# Mutating an antibody Fv against a Fulvivirga phosphoribosylpyrophosphate synthetase

The starting design is an antibody Fv that sits across strands and flanking helices of phosphoribosylpyrophosphate synthetase from Fulvivirga, possibly a single domain of that protein. All structures here are models, so every effect on binding is a prediction rather than a measurement.

Target: MSKHDLHTVVEVLNTLKKEGFKDDFEFSNHSLKRVGQSKPYKVSEVEVVDEFRFEGETNPSDSSILYALKTEDGKKGTLIDSYGPQSNVELQNFIKEAS

Starting design: VH: QVQLVQSGAEVKKPGSSVKVSCKASGYNLAYRSLHWVRQAPGQGLEWIGYILASVGLTEYNQKFKDKATITADESTNTAYMELSSLRSEDTAVYYCARLTLKSSYWGQGTLVTVSS VL: DIQMTQSPSTLSASVGDRVTITCSASSSVNWVHWYQQKPGKAPKLLIYTTSKLQSGVPARFSGSGSGTEFTLTISSLQPDDFATYYCHQNFYLPFTFGQGTKVEVK

Predicted complex (target, then binder):
Amino acid sequence: MSKHDLHTVVEVLNTLKKEGFKDDFEFSNHSLKRVGQSKPYKVSEVEVVDEFRFEGETNPSDSSILYALKTEDGKKGTLIDSYGPQSNVELQNFIKEAS
Amino acid sequence: QVQLVQSGAEVKKPGSSVKVSCKASGYNLAYRSLHWVRQAPGQGLEWIGYILASVGLTEYNQKFKDKATITADESTNTAYMELSSLRSEDTAVYYCARLTLKSSYWGQGTLVTVSS
Amino acid sequence: DIQMTQSPSTLSASVGDRVTITCSASSSVNWVHWYQQKPGKAPKLLIYTTSKLQSGVPARFSGSGSGTEFTLTISSLQPDDFATYYCHQNFYLPFTFGQGTKVEVK
């Protein structure tokens, strides 16, 4: 049984920001980018530093995964995706290759 | 250089508890996950759980949720795992480990022997 | 829980043999990792995310697979390769290991 809720996700995000993971990343249009920037990152430019899972208490479709990322140009930040059947397959392939 | 140094071997009686320590260096335990894995004699590896110390986030394998309690002390960069109500089947080597998608760093292991 | 089932459980082989170990997941996973363990030592990561060699791991090791079926291959077994091998999935909680495959001297 998961012990997490949305409050816990926010706490982890805030803690990572204190450790310098200040950027928000998104995966859209087949590429990884920082929110508000157009520069796409190649798999070779990204390191997955850690990952955390948050399972939905009553509905598995509410589960999420949080990645802590570091990039070759010195940016650090986070990316959140759905976890399980609704996960983003292209993002998962990117994570697989980037690791 | 990530390094994990565990407390020494323990011999315990059934019904007692034990607290294994894992001192980390080379990274800040407060902001990075740390995992516990066990291996009973002659058996395979079993994942117990992990902690992210800054928020007290723990995830447990359901098999161990009533057996193990994972905690950490950020000021000493040390994680702990307490095993309660020890039984003979809890005899195992217990490892702490820093596990990421492409890296693994393991403590030397702590043998906990439960014997009457 | 996703069960990881390795085959065979024990494998007798000679130096120079090609060794193949399989890992079957009870439901689909995005990738697996392979660990090597020798008696009295902590596990050592060999292959991560199905097919990528960890730094310092000899090129005779390779991994492949997708979905529910994954393999570890040693192209030409060396004396240092007699050990127990574990597949590991860390995509779905709880994280799980295969039961292990012991590769021993024929």

Binder residues are marked HC (heavy chain) or LC (light chain), and unmarked residues belong to the target. Numbering is sequential along each chain, without an antibody numbering scheme.

HC CDR1 and CDR2 lie along the helix bearing Glu11, Val12, Thr15 and Glu19, while HC CDR3 meets the strand around Asp50. LC CDR3 sits against Arg53 and Tyr83, and the other LC loops cover the helix from Gln92 to Glu97. Each candidate is compared with the parent sequence, the best design up to that point.

## Isoleucine at HC 54, arginine at LC 90, serine at LC 93

This candidate has isoleucine in place of HC Ser54, arginine in place of LC Asn90 and serine in place of LC Leu93. HC Ser54 touches Thr15, LC Asn90 makes a backbone hydrogen bond to Arg53, and LC Leu93 contacts Arg53, Glu55 and Tyr83.

It ranks far worse and is dropped. The model cannot place it reliably, and although an arginine near Arg53 might be repelled, no single mutation can be blamed.

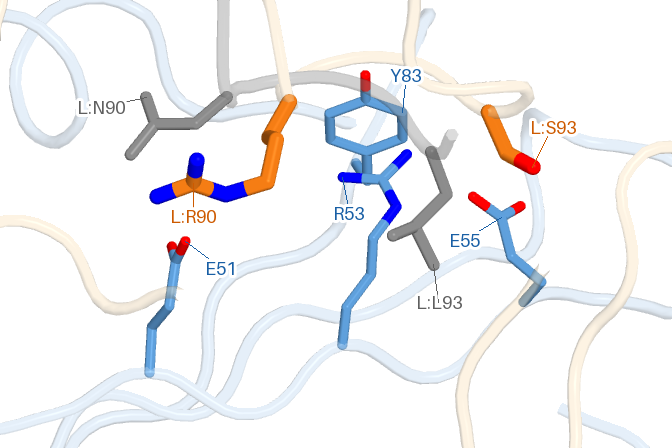
Serine in place of LC Leu93 and arginine in place of LC Asn90 near Arg53, Glu55 and Tyr83, with old side chains gray, new ones orange and target residues blue. Dashes in these pictures mark polar contacts in a single prediction; the text follows the consensus of the predictions, so the two can differ.

## Lysine at HC 32

Next comes lysine in place of HC Arg32, which forms a salt bridge with Glu19.

The candidate ranks better and becomes the parent sequence. The lysine keeps the charge but only grazes Val49 and Asp50 in this model, and HC Leu57 leaves His4. These contacts do not explain the gain.

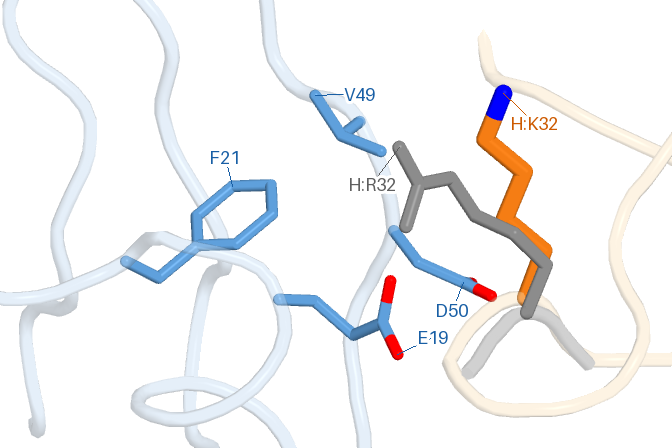
Lysine in place of HC Arg32, with Glu19, Val49 and Asp50.

## Glutamine at HC 33, methionine at HC 57, tryptophan at LC 91

Here we have glutamine in place of HC Ser33, methionine in place of HC Leu57 and tryptophan in place of LC Phe91. The serine hydrogen-bonds to Asp50, and the leucine brushes Thr8, Val12, Phe52 and Phe54. The phenylalanine rests against Ile65, Tyr83 and Gln92, its backbone bonded to Arg53.

Together they are predicted to strengthen binding, and all are carried forward. The glutamine reaches the Glu51 backbone and Phe52, the methionine settles on Phe54, and the tryptophan extends to Tyr67. HC Leu101 also gains Tyr67 and a backbone bond to Glu51. A closer fit along the strand may be responsible, but the credit is shared.

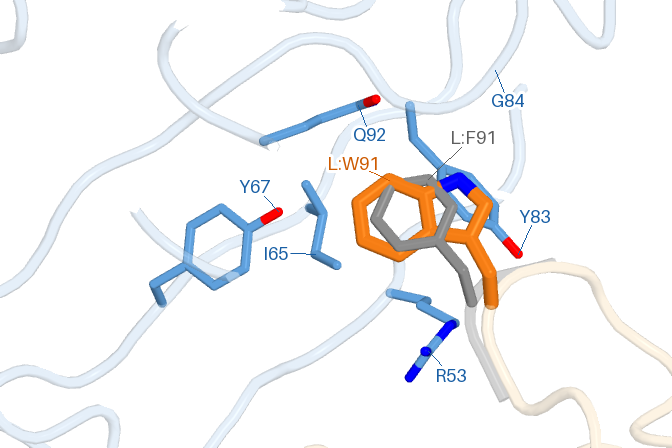
Tryptophan in place of LC Phe91, among Arg53, Ile65, Tyr67, Tyr83 and Gln92.

## Phenylalanine at LC 91

Phenylalanine in place of LC Trp91 restores the original residue. The tryptophan touches Ile65, Tyr67, Tyr83 and Gln92.

This is a better predicted binder and becomes the parent sequence. The smaller ring gives up Tyr67 but keeps the other contacts, including backbone bonds to Arg53 and Tyr83, so it may simply fit more comfortably. The previous gain thus appears to come from one or both HC mutations.

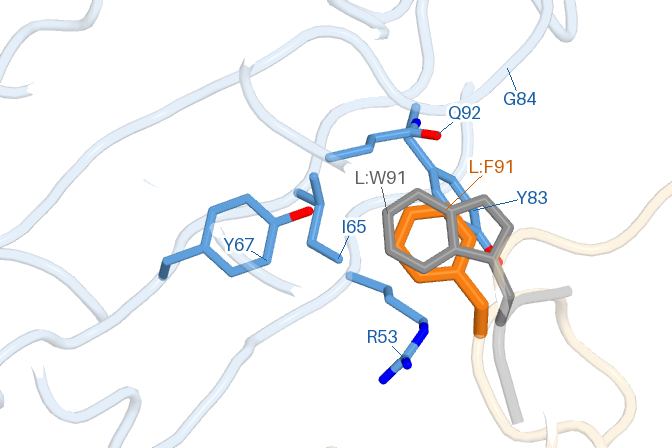
Phenylalanine in place of LC Trp91, among Arg53, Ile65, Tyr67, Tyr83 and Gln92.

## Arginine at HC 31

This mutation puts arginine in place of HC Tyr31, which lies against Thr15 and Glu19.

The candidate ranks far lower and is set aside. The arginine keeps only Thr15, and HC CDR3 rearranges, losing Tyr67 and a bond to the Ile95 backbone. A flat ring probably covers this helix better than a flexible charged chain.

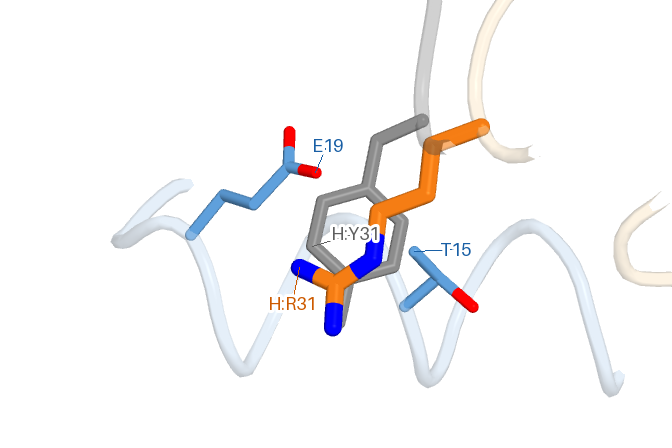
Arginine in place of HC Tyr31, beside Thr15 and Glu19.

## Arginine at HC 32

Arginine in place of HC Lys32 is another reversion. In the current parent sequence, the lysine forms a salt bridge with Glu19.

The ranking is about the same, and lysine stays. Arginine bridges to both Glu19 and Asp50 without evident benefit. Either positive residue seems to serve here, so lysine's earlier advantage may depend on its surroundings.

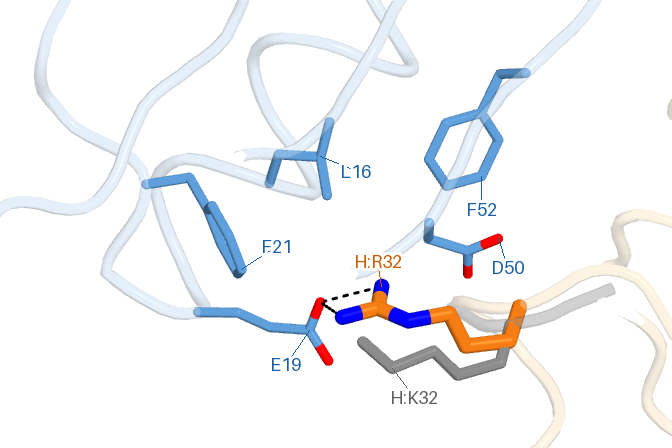
Arginine in place of HC Lys32, with Glu19, Asp50 and Phe52.

## Tyrosine at LC 95

Tyrosine in place of LC Phe95 adds a hydroxyl to a ring that leans on Arg53.

Binding is predicted to weaken sharply, so phenylalanine stays. The tyrosine scarcely reaches Arg53, HC Lys32 loses Glu19, and HC Leu101 loses Tyr67 and its bond to Glu51. The hydroxyl may lack room, shifting the whole Fv.

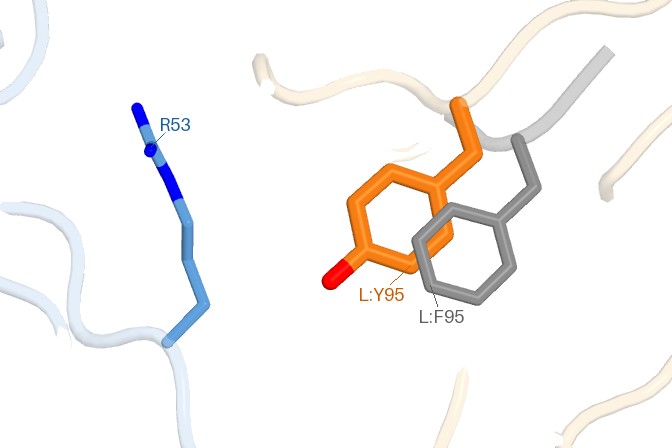
Tyrosine in place of LC Phe95, next to Arg53.

## Alanine at HC 104

This candidate has alanine in place of HC Ser104, a CDR3 residue with no persistent target contact.

Its rank is essentially unchanged, and the serine is retained. Alanine makes no lasting contact either, which suggests the hydroxyl matters little.

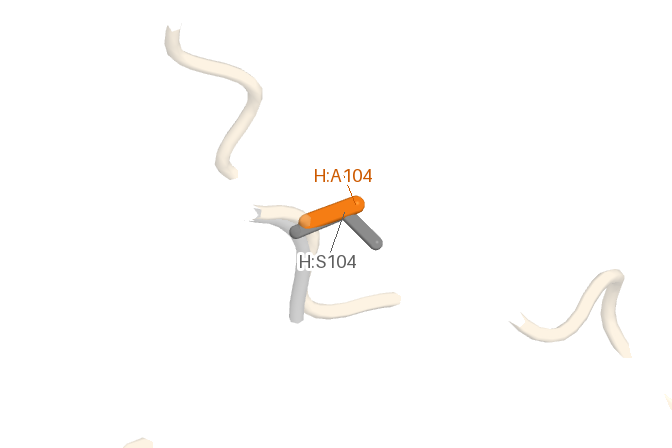
Alanine in place of HC Ser104, with no target residue near enough to draw.

## Glycine at LC 93

Glycine in place of LC Leu93 removes a side chain that lies against Arg53, at a position whose backbone bonds to Tyr83.

It is a much poorer predicted binder and is discarded. Both contacts vanish, leaving a faint touch on Glu55, and HC Gln33 loses its bond to Glu51. Leucine probably both covers Arg53 and steadies a loop that glycine makes floppier.

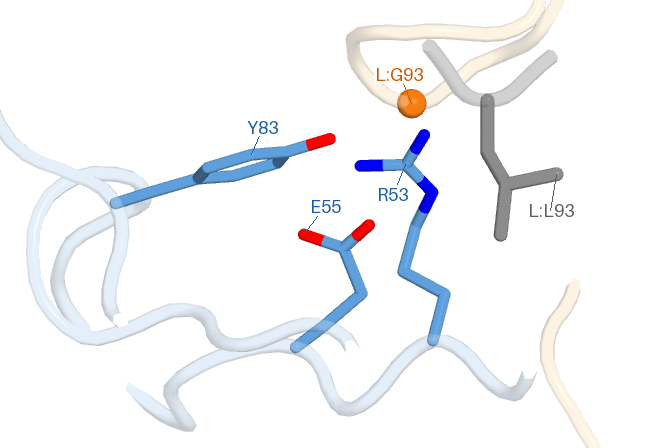
Glycine in place of LC Leu93, near Arg53, Glu55 and Tyr83.

## Tyrosine at HC 101

Now we have tyrosine in place of HC Leu101, which nestles against Glu51 and Tyr67 and makes a backbone bond to Glu51.

The candidate ranks far worse, and leucine remains. No trustworthy binding orientation emerges, so it is only a guess that the ring is too bulky.

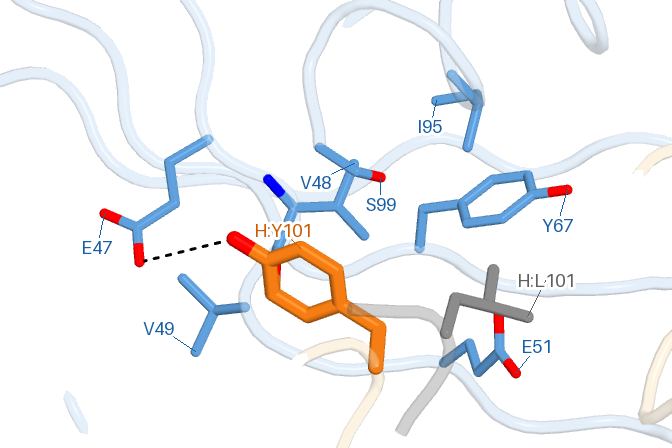
Tyrosine in place of HC Leu101, near Val48, Glu51, Tyr67 and Ile95.

## Valine at HC 57

Valine in place of HC Met57 shortens the side chain resting on Phe54.

This is predicted to bind far worse and is not kept. The modeled complex is too uncertain to read contacts from, though a short, branched residue might well fall short of Phe54.

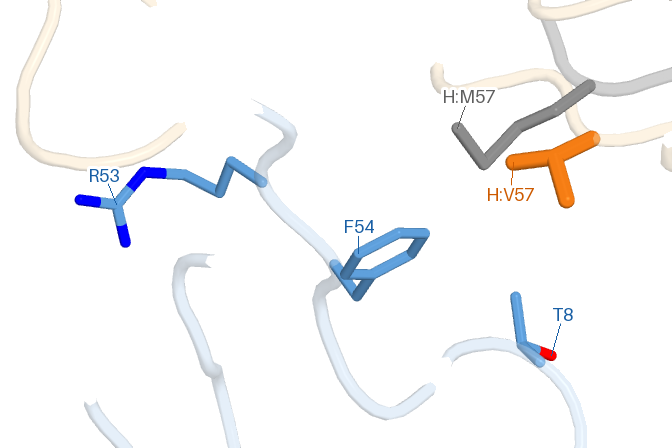
Valine in place of HC Met57, near Thr8, Arg53 and Phe54.

## Glutamate at HC 57

Glutamate in place of HC Met57 brings a charge to the same contact with Phe54.

The candidate ranks far lower, so methionine stays. Glutamate loses Phe54 and merely skims His4 and Thr8, while HC Gln33 loses its bond to Glu51. Taken with valine, this suggests the site needs both reach and nonpolar character.

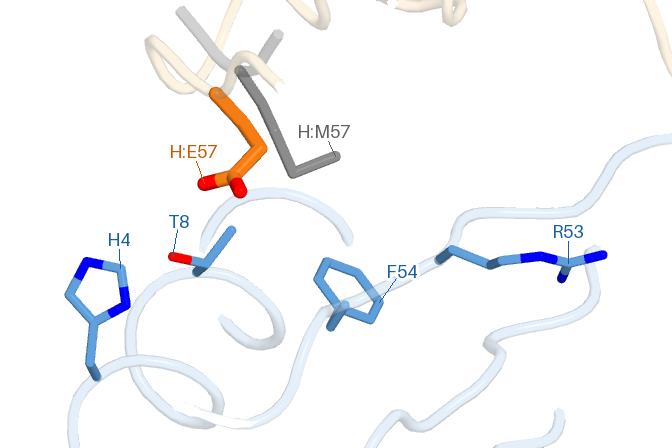
Glutamate in place of HC Met57, near His4, Thr8 and Phe54.

## Arginine at HC 31, leucine at HC 57, alanine at HC 104

This candidate combines arginine in place of HC Tyr31, leucine in place of HC Met57 and alanine in place of HC Ser104. The tyrosine touches Thr15 and Glu19, the methionine touches Phe54, and the serine has no regular partner.

It ranks worse and is dropped. The arginine now bridges to Glu19, the leucine contacts Thr8 and Phe54, and the alanine stays clear of the target. LC Thr49 loses its bond to the Lys96 backbone. The arginine is the likeliest cause, given its larger penalty alone, but leucine's effect is not isolated.

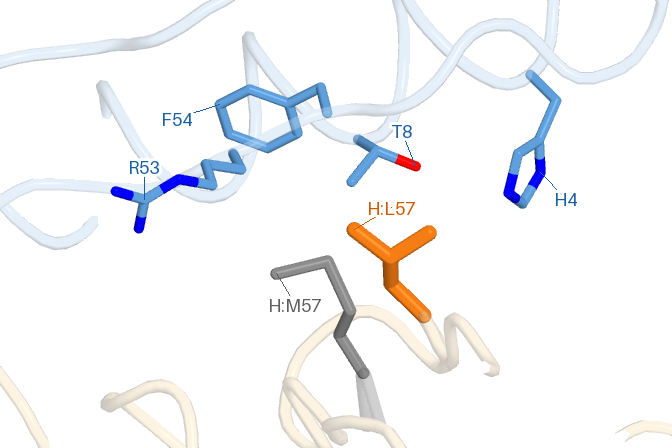
Leucine in place of HC Met57, near His4, Thr8 and Phe54.

## Asparagine at HC 54, alanine at HC 101, serine at LC 91

Here the mutations are asparagine in place of HC Ser54, alanine in place of HC Leu101 and serine in place of LC Phe91. HC Ser54 just brushes Thr15, the leucine meets Glu51 and Tyr67, and the phenylalanine meets Ile65, Tyr83 and Gln92.

The set is predicted to weaken binding greatly and is abandoned. The model finds no dependable placement. Losing both large nonpolar side chains is a plausible cause, though the effects cannot be separated.

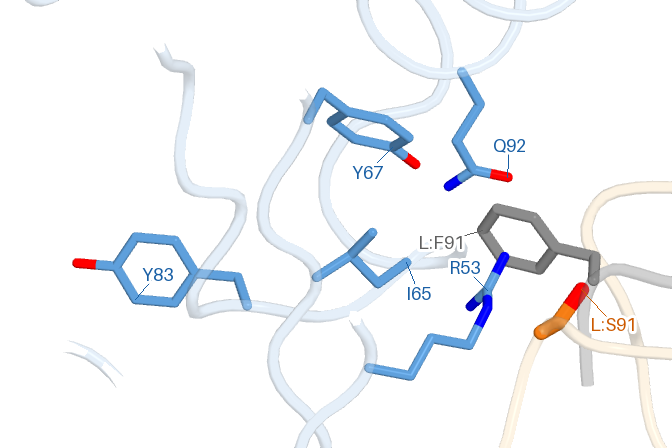
Serine in place of LC Phe91, among Arg53, Ile65, Tyr83 and Gln92.

## Serine at HC 98

Serine in place of HC Arg98 removes the charge that pairs with Asp50.

The result is a far poorer predicted binder, and arginine stays. Serine makes no stable contact, HC Lys32 switches from Glu19 to Asp50, and HC Leu101 loses Tyr67 and its bond to Glu51. The original salt bridge probably anchors CDR3 in a way the lysine cannot replace.

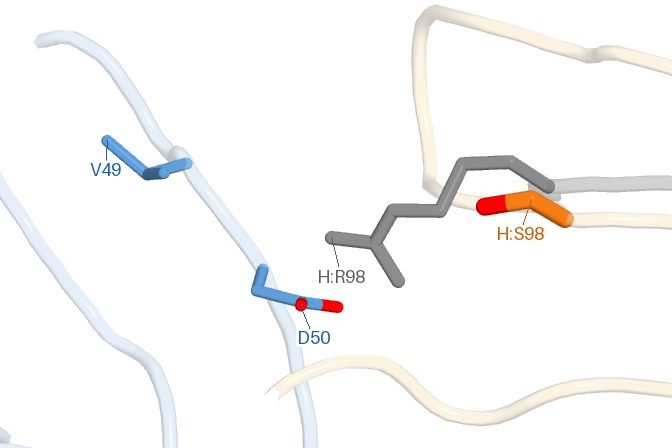
Serine in place of HC Arg98, near Val49 and Asp50.

## Phenylalanine at LC 49 and LC 92, glutamine at LC 93

This candidate carries phenylalanine in place of LC Thr49, phenylalanine in place of LC Tyr92 and glutamine in place of LC Leu93. The threonine hydrogen-bonds to the Lys96 backbone, the tyrosine touches Tyr83, and the leucine contacts Arg53 and bonds to Tyr83.

It ranks far worse and is not adopted. LC Phe49 touches Ile95 and Lys96 without the hydrogen bond, LC Phe92 keeps Tyr83, and LC Gln93 trades Arg53 and Tyr83 for Glu55. The loss at LC 93 echoes the glycine result, but the other mutations may contribute.

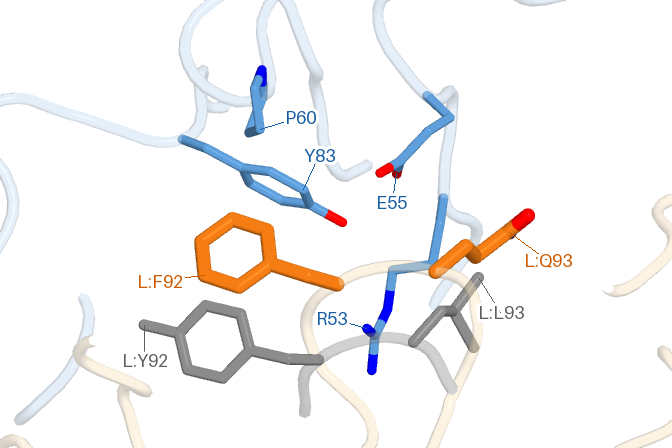
Glutamine in place of LC Leu93 and phenylalanine in place of LC Tyr92, near Arg53, Glu55 and Tyr83.

## The resulting design and what the target wants

The best design is the one obtained on restoring LC Phe91. It ranks far better than the start, has a confidently modeled interface, and differs only by HC Lys32, HC Gln33 and HC Met57.

Final design: VH: QVQLVQSGAEVKKPGSSVKVSCKASGYNLAYKQLHWVRQAPGQGLEWIGYILASVGMTEYNQKFKDKATITADESTNTAYMELSSLRSEDTAVYYCARLTLKSSYWGQGTLVTVSS VL: DIQMTQSPSTLSASVGDRVTITCSASSSVNWVHWYQQKPGKAPKLLIYTTSKLQSGVPARFSGSGSGTEFTLTISSLQPDDFATYYCHQNFYLPFTFGQGTKVEVK

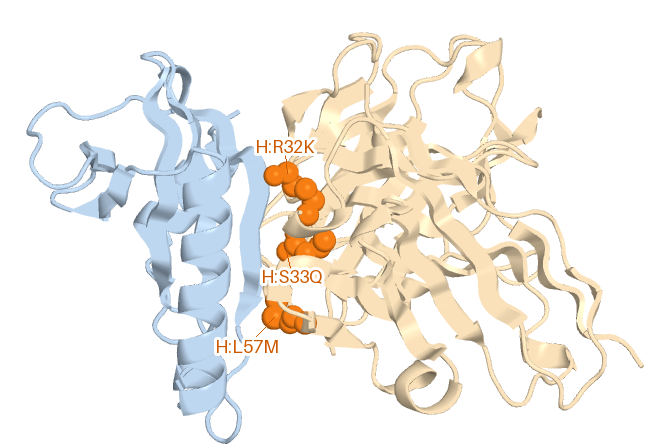
The final complex, with the target pale blue, the binder pale orange and side chains that differ from the start as orange spheres.

Along the target's central strand, the predictions favor arginine at HC 98 for Asp50, leucine at HC 101 against Glu51 and Tyr67, and a long nonpolar residue at HC 57 for Phe54. Glutamine at HC 33 reaches Glu51 and Phe52, though it was never tested alone. Near Thr15 and Glu19, they favor tyrosine at HC 31 and either lysine or arginine at HC 32. Around Arg53 and Tyr83, they favor phenylalanine at LC 91 and LC 95 and leucine at LC 93.

The predictions argue against larger rings at LC 91, LC 95 or HC 101, arginine at HC 31, a short or acidic residue at HC 57, and stripping back HC Arg98 or LC Leu93. In these models, a well-fitting side chain appears to matter more than an extra contact.